Student: The target is a PIN domain-containing protein from Archaea, and the starting binder is a nanobody. Which surface does it cover?
Target sequence: MEKALYDTNVLIDAVKSGKTLNGYTTVLNIVEFPRALELGLTGITPSLEDYLLAIKISQAMVKKGTPVPAVDAIVAAVAMNRELTLITRDKHFEWIKEEFEELNLQSV
Starting nanobody: QVQLVESGGALVQPGGSLRLSCAASGFTLRDVNTRWYRQAPGKEREWVAGMTAFVGEPSYEDSVKGRFTISRDDARNTVYLQMNSLKPEDTAVYYCNVLDRRRYWGQGTQVTVSS

A model of the two together, with the target as the first chain:
Amino acid sequence: MEKALYDTNVLIDAVKSGKTLNGYTTVLNIVEFPRALELGLTGITPSLEDYLLAIKISQAMVKKGTPVPAVDAIVAAVAMNRELTLITRDKHFEWIKEEFEELNLQSV
Amino acid sequence: QVQLVESGGALVQPGGSLRLSCAASGFTLRDVNTRWYRQAPGKEREWVAGMTAFVGEPSYEDSVKGRFTISRDDARNTVYLQMNSLKPEDTAVYYCNVLDRRRYWGQGTQVTVSS
């Protein structure tokens, strides 16, 4: 999957299993799990557009009564702004997708 | 109801200028990231320029940098694309785009650059 954006929990699993991944992650995910540097992925630095969309995501999720961590809102925004498929095990992104249908999500 | 309407497309000679407009209704452009895309016949749609919400920071694709300028008029709820030094390869349908809860597109406006 050339258009994949990997969340931290998937990066951890890949390092533990010696699996190779192709595609993207964010610098925030690398900060959470620095060994992700071993995977050779392209690390995206969130842009101002990403932060501004993430604010709208966070506002919507608070209003819905299901607030999400700031990193999750930013990672979702990165995926949406670049039309990447977000690969994750985190249920918070399922809640985001219910409100932001443009999020392409693959739960693993 | 959210609506985006592009206008200003025309036939121009190489080296000419055009200003495209994207008027929004049903939401406030200042509050969202806005982008211009273009699509030439038989080609994939490509990003041209963008402007962030609030602060209005512009960004441009390399081939238009220095020739195109994106701007926003909050009072008119309209984003503009000033296109200078136009080339035949700029020929395309130009679309404005907003991503909020959903992705919204305008109908497009045709720009043709030829002798």

Tutor: It covers two neighbouring patches. One is a helix offering Leu48, Leu52 and Leu53 beside Glu49 and Lys56. The other gathers Met80, Asn81 and Glu83 with an acidic stretch, Glu99 to Glu102, interrupted by Phe100. So the target shows grease ringed by mostly negative charge. In the starting model, the binder's Arg35 in the first loop pairs with Glu49. In its third loop, Asp100 pairs with Lys56, Arg101 with Glu99, Arg102 with Glu101 and Arg103 with Glu102, while Leu99 sits on Leu53 and Met80. Structures and outcomes alike are computed, not measured: each change is judged by how well a structure prediction model rates the resulting interface.

Student: The first step puts tyrosine in place of Arg35, valine in place of Arg101 and lysine in place of Arg102. Does that improve binding to the target?

Tutor: No, it is predicted to make binding much worse, so the starting design remains the incumbent. Arg35 held Glu49 and the backbone of Asn81, Arg101 held Glu99 and lay on Phe100, and Arg102 held Glu101. The model settles on no reliable placement for the variant, so there are no new contacts to read and no way to tell which change is responsible.

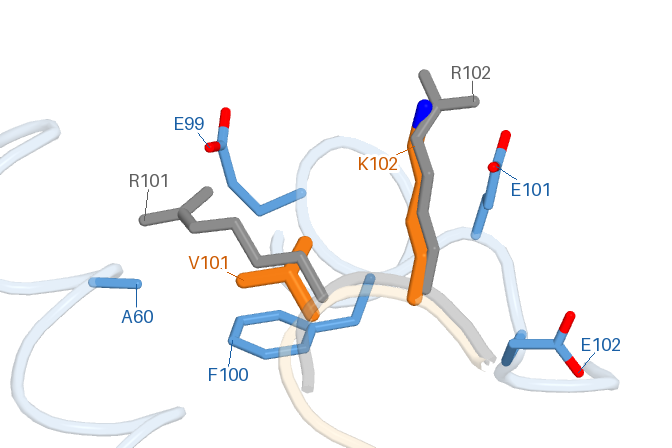
Valine in place of Arg101 and lysine in place of Arg102, laid onto the earlier pose, near Glu99, Phe100, Glu101 and Glu102 (old side chains gray, new ones orange, target residues blue). Here and below, any dashes link polar atoms that lie close in one sampled model; the description keeps to bonds found in a majority of the models.

Student: Next, tryptophan in place of Phe54, tryptophan in place of Val55 and lysine in place of Arg102. What is your best estimate: does this strengthen, weaken or preserve binding?

Tutor: Strengthens, by this estimate, and by a large margin; this becomes the incumbent. In the second loop, Phe54 lay on Leu52, and Trp54 now only grazes it. Val55 had hardly met Leu48, whereas Trp55 covers both Leu48 and Leu52. Lys102 keeps the salt bridge with Glu101. A broad aromatic ring at 55 plausibly suits the leucines, though the three changes came together.

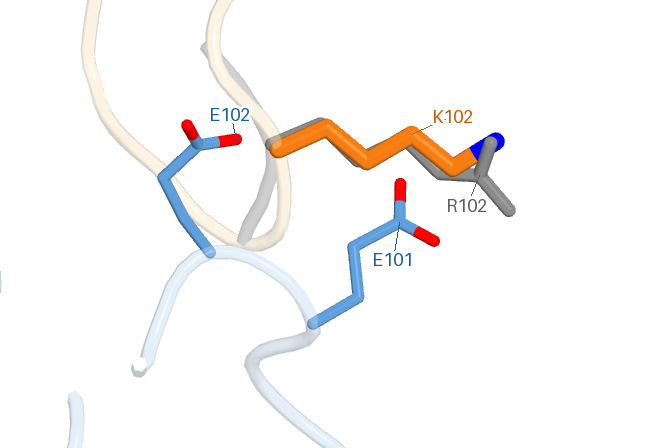
Lysine in place of Arg102, near the target's Glu101 and Glu102.

Student: Now histidine in place of Arg35 and asparagine in place of Arg101. Would you say this damages the interface?

Tutor: No, binding likely benefits, so both changes are carried forward. His35 replaces the salt bridge to Glu49 with a hydrogen bond. Asn101 gives up the salt bridge with Glu99 but stays against Phe100, and its backbone still bonds to the backbone of Glu101, now reaching Glu102 too. The contacts don't clearly explain a gain when two salt bridges disappear.

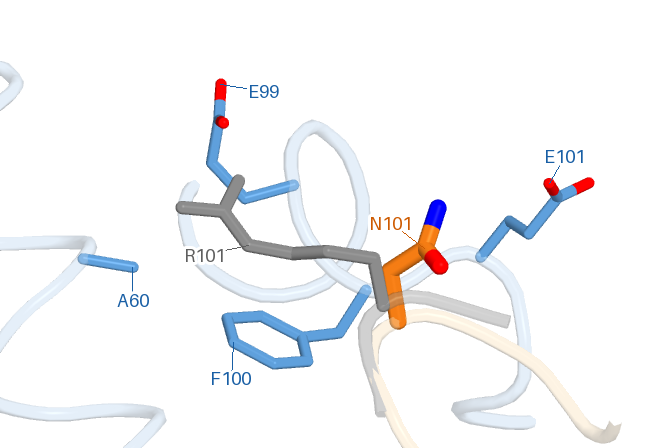
Asparagine in place of Arg101, near the target's Glu99, Phe100 and Glu101.

Student: The following step has glutamate in place of Asp31, asparagine in place of Val32 and valine in place of Asp100. Is it favourable for binding the target?

Tutor: Yes, favourable by the prediction, and it becomes the incumbent. Position 31 grazes Lys56 before and after. Val32 rested on Lys56, while Asn32 hydrogen-bonds to it. Asp100 loses its salt bridge with Lys56, but the backbone at Val100 now bonds to that lysine, as does the backbone at Leu99. Polar Asn32 may suit the charged lysine better than valine did, though no single change can be credited.

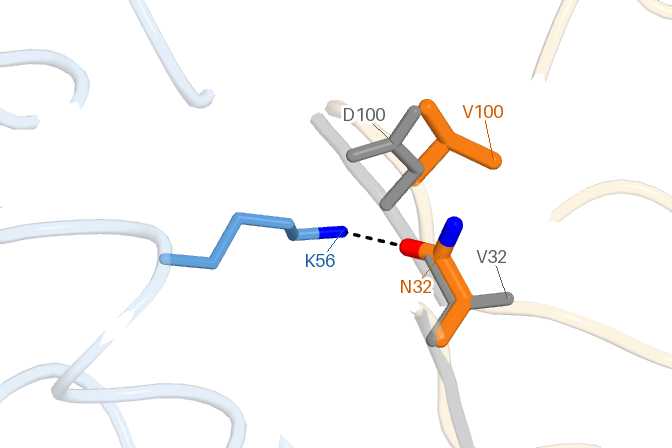
Valine in place of Asp100 and asparagine in place of Val32, near the target's Lys56.

Student: What about glutamate in place of Asn32, phenylalanine in place of Leu99 and asparagine in place of Arg103? Does that improve binding?

Tutor: No, it is predicted to make binding much worse, and the incumbent stays. Asn32 bonds to Lys56, Leu99 fills the space by Leu53 and Met80, and Arg103 bridges Glu83 and Glu102. The variant has no dependable pose. One likely contributor is asparagine's lack of the positive charge that Arg103 brings to those glutamates.

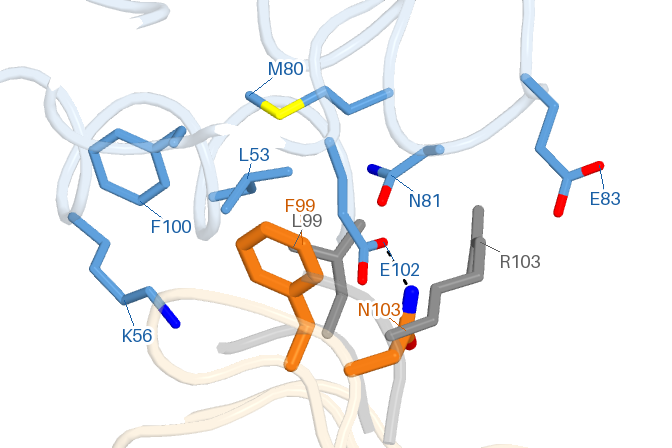
Phenylalanine in place of Leu99 and asparagine in place of Arg103, near the target's Leu53, Met80, Glu83 and Glu102.

Student: Then alanine in place of Asn33 and lysine in place of Asn101. Does this strengthen, weaken or preserve binding, at your best estimate?

Tutor: Weakens, by this estimate, so the incumbent stands. Asn33, in the first loop, hydrogen-bonds to the backbone of Glu49; Ala33 still touches Glu49 but cannot make that bond with its side chain, a plausible cost. Lys101 gains a salt bridge with Glu99 and contact with Phe100, yet that doesn't rescue the prediction. Thr52 also loses Leu52, and Leu99 loses Leu53.

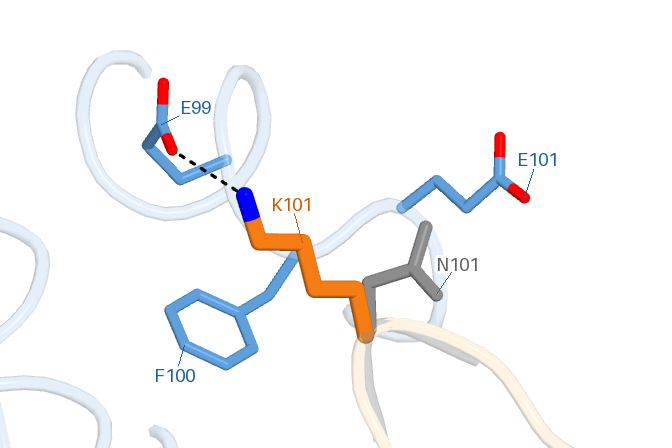
Lysine in place of Asn101, near the target's Glu99, Phe100 and Glu101.

Student: Next come serine in place of Asn33, phenylalanine in place of His35 and phenylalanine in place of Met51. Does this damage the interface?

Tutor: Yes, binding likely suffers badly, and nothing is carried forward. Asn33 and His35 both hydrogen-bond around Glu49, while Met51 barely meets it. The model finds no trustworthy arrangement for the variant. Phenylalanine's side chain cannot hydrogen-bond to Glu49 as His35 does, which may be part of the trouble.

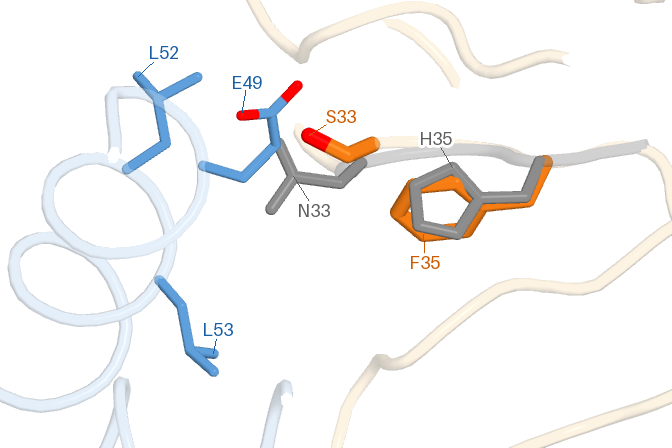
Serine in place of Asn33 and phenylalanine in place of His35, near the target's Glu49, Leu52 and Leu53.

Student: Is arginine in place of Asn33, with phenylalanine in place of His35 and serine in place of Lys102, a favourable set of changes?

Tutor: No, unfavourable, with a large predicted loss; the incumbent is unchanged. The hydrogen bonds to Glu49 and the Lys102 salt bridge with Glu101 are what was at stake, and again the variant's pose is too uncertain to read. Serine carries no charge to answer Glu101, a possible contributor among three changes.

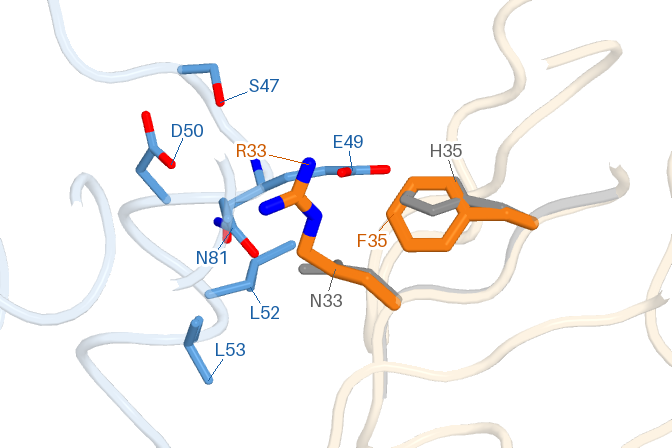
Arginine in place of Asn33 and phenylalanine in place of His35, laid onto the earlier pose, near the target's Glu49, Leu52 and Asn81.

Student: Does tyrosine in place of Leu99, with isoleucine in place of Val100 and valine in place of Lys102, improve binding?

Tutor: No, the prediction is much worse binding, so the incumbent holds. These are neighbours in the third loop: Leu99 covers Leu53 and Met80, Val100 bonds to Lys56 through its backbone, and Lys102 pairs with Glu101. No credible pose emerges to show what replaces them. Valine at 102 cannot form a salt bridge, which probably doesn't help.

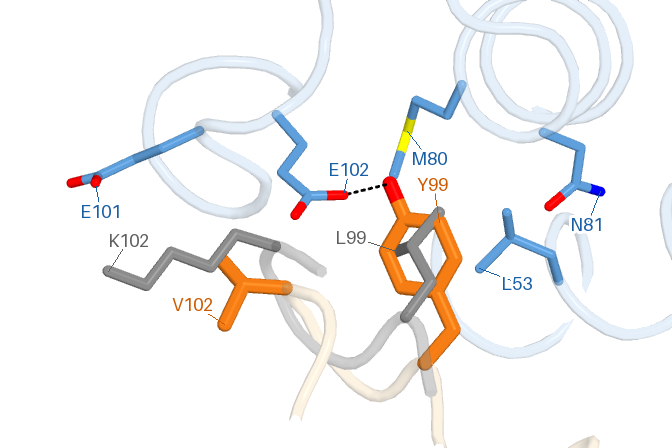
Tyrosine in place of Leu99 and valine in place of Lys102, near the target's Leu53, Met80, Glu101 and Glu102.

Student: And aspartate in place of Asn32, glutamine in place of Leu99 and arginine in place of Lys102: strengthened, weakened or preserved?

Tutor: Weakened, by this estimate, and heavily; the incumbent remains. Arg102 keeps the positive charge facing Glu101, so charge there is not enough to save the variant. Its pose is unresolved, hiding what Asp32 does near Lys56. Polar glutamine is plausibly a poor stand-in for Leu99 against greasy Leu53 and Met80.

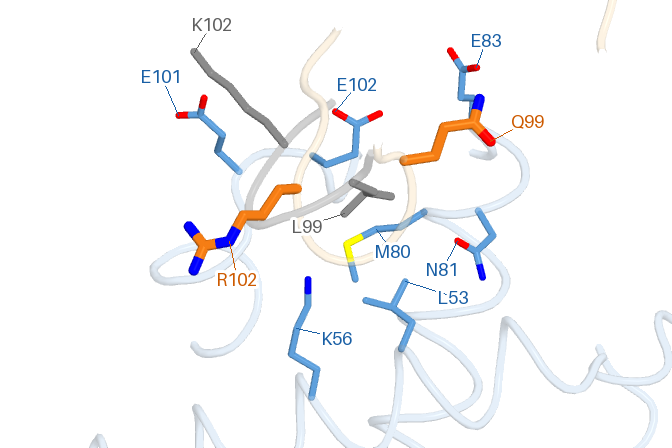
Glutamine in place of Leu99 and arginine in place of Lys102, laid onto the earlier pose, near the target's Leu53, Met80, Glu101 and Glu102.

Student: Now tyrosine in place of His35, phenylalanine in place of Trp55 and phenylalanine in place of Glu57. Would that harm the interface?

Tutor: Yes, binding likely suffers, and by a lot; the incumbent stays. This time the contacts are readable. Phe55 still covers Leu52, and Phe57 still covers Leu48, as Glu57 did. Tyr35, however, only brushes Glu49 and Asn81, without the hydrogen bond His35 makes. That lost bond may matter, but it hardly accounts for so large a drop alone.

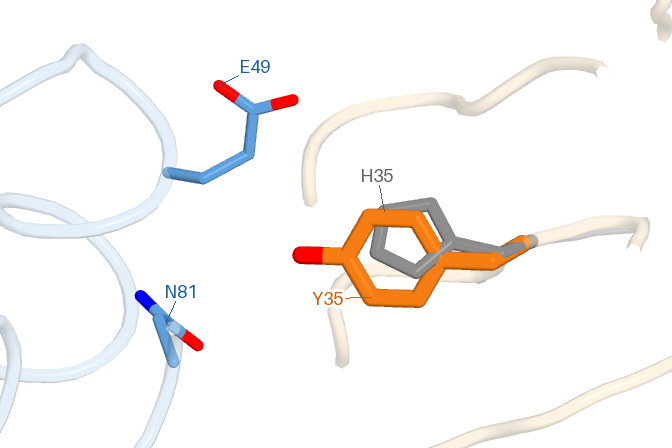
Tyrosine in place of His35, near the target's Glu49 and Asn81.

Student: Is threonine in place of Glu57, together with valine in place of Leu99, favourable?

Tutor: No, unfavourable by a wide predicted margin, so neither is kept. Thr57 barely reaches Leu48. Val99 keeps Glu102 but loses Leu53, Met80 and the backbone bond to Lys56. Nearby, Lys102 loses its salt bridge and Arg103 some of its hold. Valine is smaller than leucine, so it probably fills the greasy spot less well.

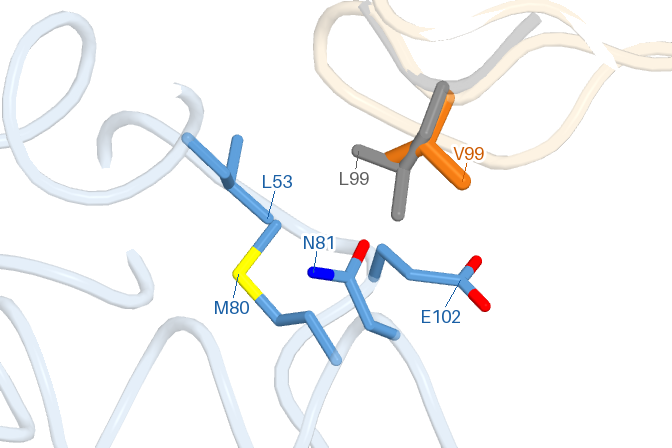
Valine in place of Leu99, near the target's Leu53, Met80, Asn81 and Glu102.

Student: Does isoleucine in place of Glu57, leucine in place of Val100 and tyrosine in place of Lys102 improve binding?

Tutor: No, it is predicted to make binding worse, and the incumbent stands. Ile57 keeps Leu48, and Trp55 gains it. But Leu100 loses the backbone bond to Lys56, Leu99 loses Leu53, and Tyr102 only skims Glu102. Tyrosine lacks the positive charge that lets Lys102 pair with Glu101, a likely part of the loss.

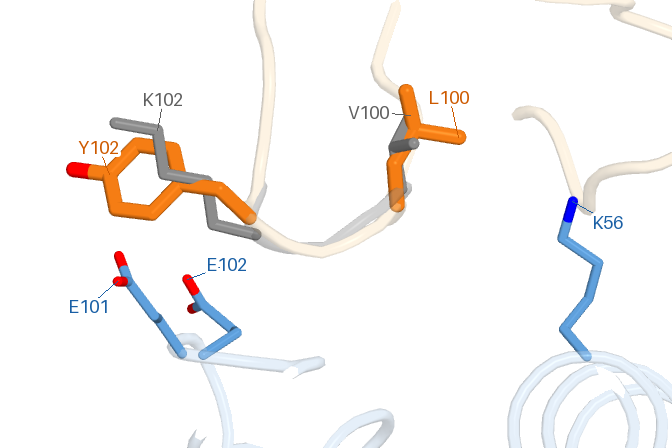
Tyrosine in place of Lys102 and leucine in place of Val100, near the target's Lys56, Glu101 and Glu102.

Student: Your best estimate for tyrosine in place of Asn33 with aspartate in place of Glu57?

Tutor: Weakens, by this estimate, and strongly; the incumbent is untouched. Tyr33 lies on Glu49 and Leu52 but drops the hydrogen bond to Glu49's backbone. Asp57 loses Leu48 altogether, perhaps because its side chain is shorter than glutamate's. Arg103 also loses its packing on Glu83 and Glu102.

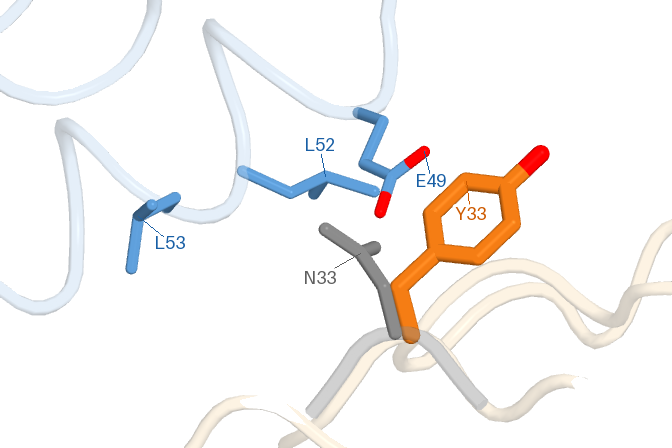
Tyrosine in place of Asn33, near the target's Glu49, Leu52 and Leu53.

Student: Would tyrosine in place of Glu31, lysine in place of Asn33 and leucine in place of Ala53 damage the interface?

Tutor: Yes, binding likely suffers greatly, so the incumbent stays. Glu31 touches little, Asn33 holds Glu49's backbone, and small Ala53 rests on Leu52. A lysine near Glu49 and a leucine near Leu52 look reasonable on paper, yet no convincing pose results, and the contacts don't explain why.

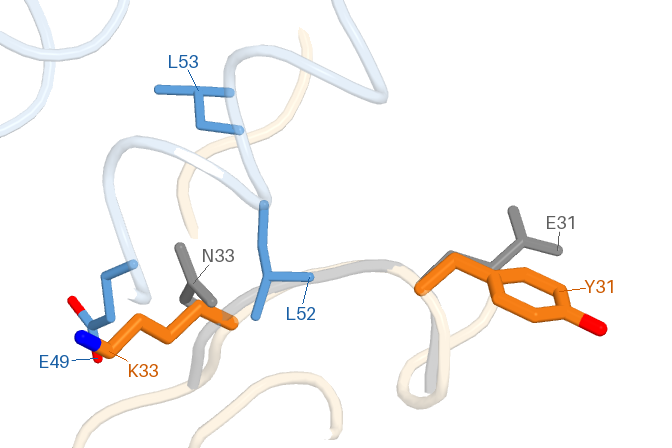
Tyrosine in place of Glu31 and lysine in place of Asn33, laid onto the earlier pose, near the target's Glu49, Leu52 and Leu53.

Student: Is threonine in place of Ala53, alanine in place of Leu99 and alanine in place of Arg103 a favourable combination?

Tutor: No, unfavourable, with a large predicted loss, and the incumbent is kept. Leu99 and Arg103 make many of the third loop's contacts, and the variant has no pose firm enough to show any replacements. Alanine at 103 has no charge to offer Glu83 and Glu102, a probable contributor.

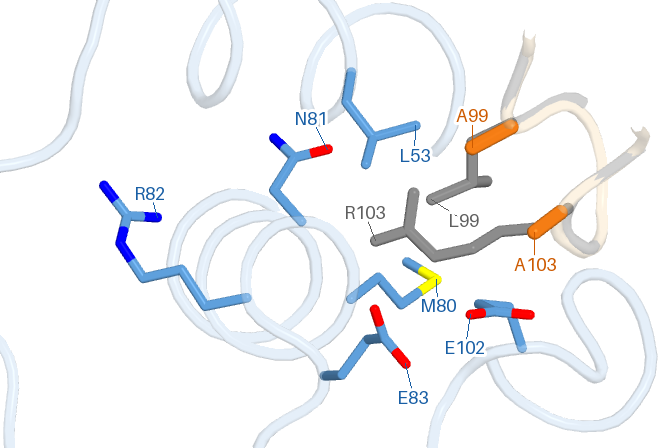
Alanine in place of Arg103 and alanine in place of Leu99, laid onto the earlier pose, near the target's Leu53, Met80, Glu83 and Glu102.

Student: So which design finishes as the best?

Tutor: The one carrying Glu31, Asn32, His35, Trp54, Trp55, Val100, Asn101 and Lys102. It is predicted to bind far better than the starting nanobody, though whether it really binds is unknown.
Final design: QVQLVESGGALVQPGGSLRLSCAASGFTLRENNTHWYRQAPGKEREWVAGMTAWWGEPSYEDSVKGRFTISRDDARNTVYLQMNSLKPEDTAVYYCNVLVNKRYWGQGTQVTVSS

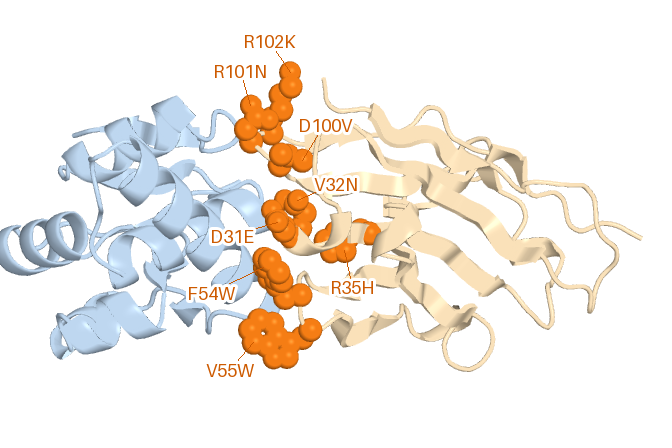
The whole final complex, with the target pale blue, the binder pale orange and the side chains that differ from the start shown as orange spheres.

Student: What does this target want from a binder, then?

Tutor: The predictions favor a greasy centre with well-placed polar and positive groups around it. At 99, leucine suits Leu53 and Met80; phenylalanine, tyrosine, glutamine, valine and alanine all appear in losing combinations. At 55, tryptophan arrived with a large gain and covers Leu52. Small Ala53 sits there too, and neither leucine nor threonine did better in company.

Around that centre, Arg103 answers Glu83 and Glu102, and both uncharged replacements came with large losses. Lys102 answers Glu101; uncharged residues there are best avoided, while arginine's case is unclear. Near Glu49, the predictions favor hydrogen-bonding Asn33 and His35, with phenylalanine or tyrosine at 35 a poor bet. Asn32 suits Lys56, and glutamate or aspartate there fared badly alongside other changes. Glu57 is worth keeping for its contact with Leu48.

More charge is not automatically better: the incumbent gave up salt bridges at 35, 100 and 101 and still improved, and restoring one with Lys101 accompanied a loss. Since every step combined changes, these are leanings about positions, not proof about any single residue.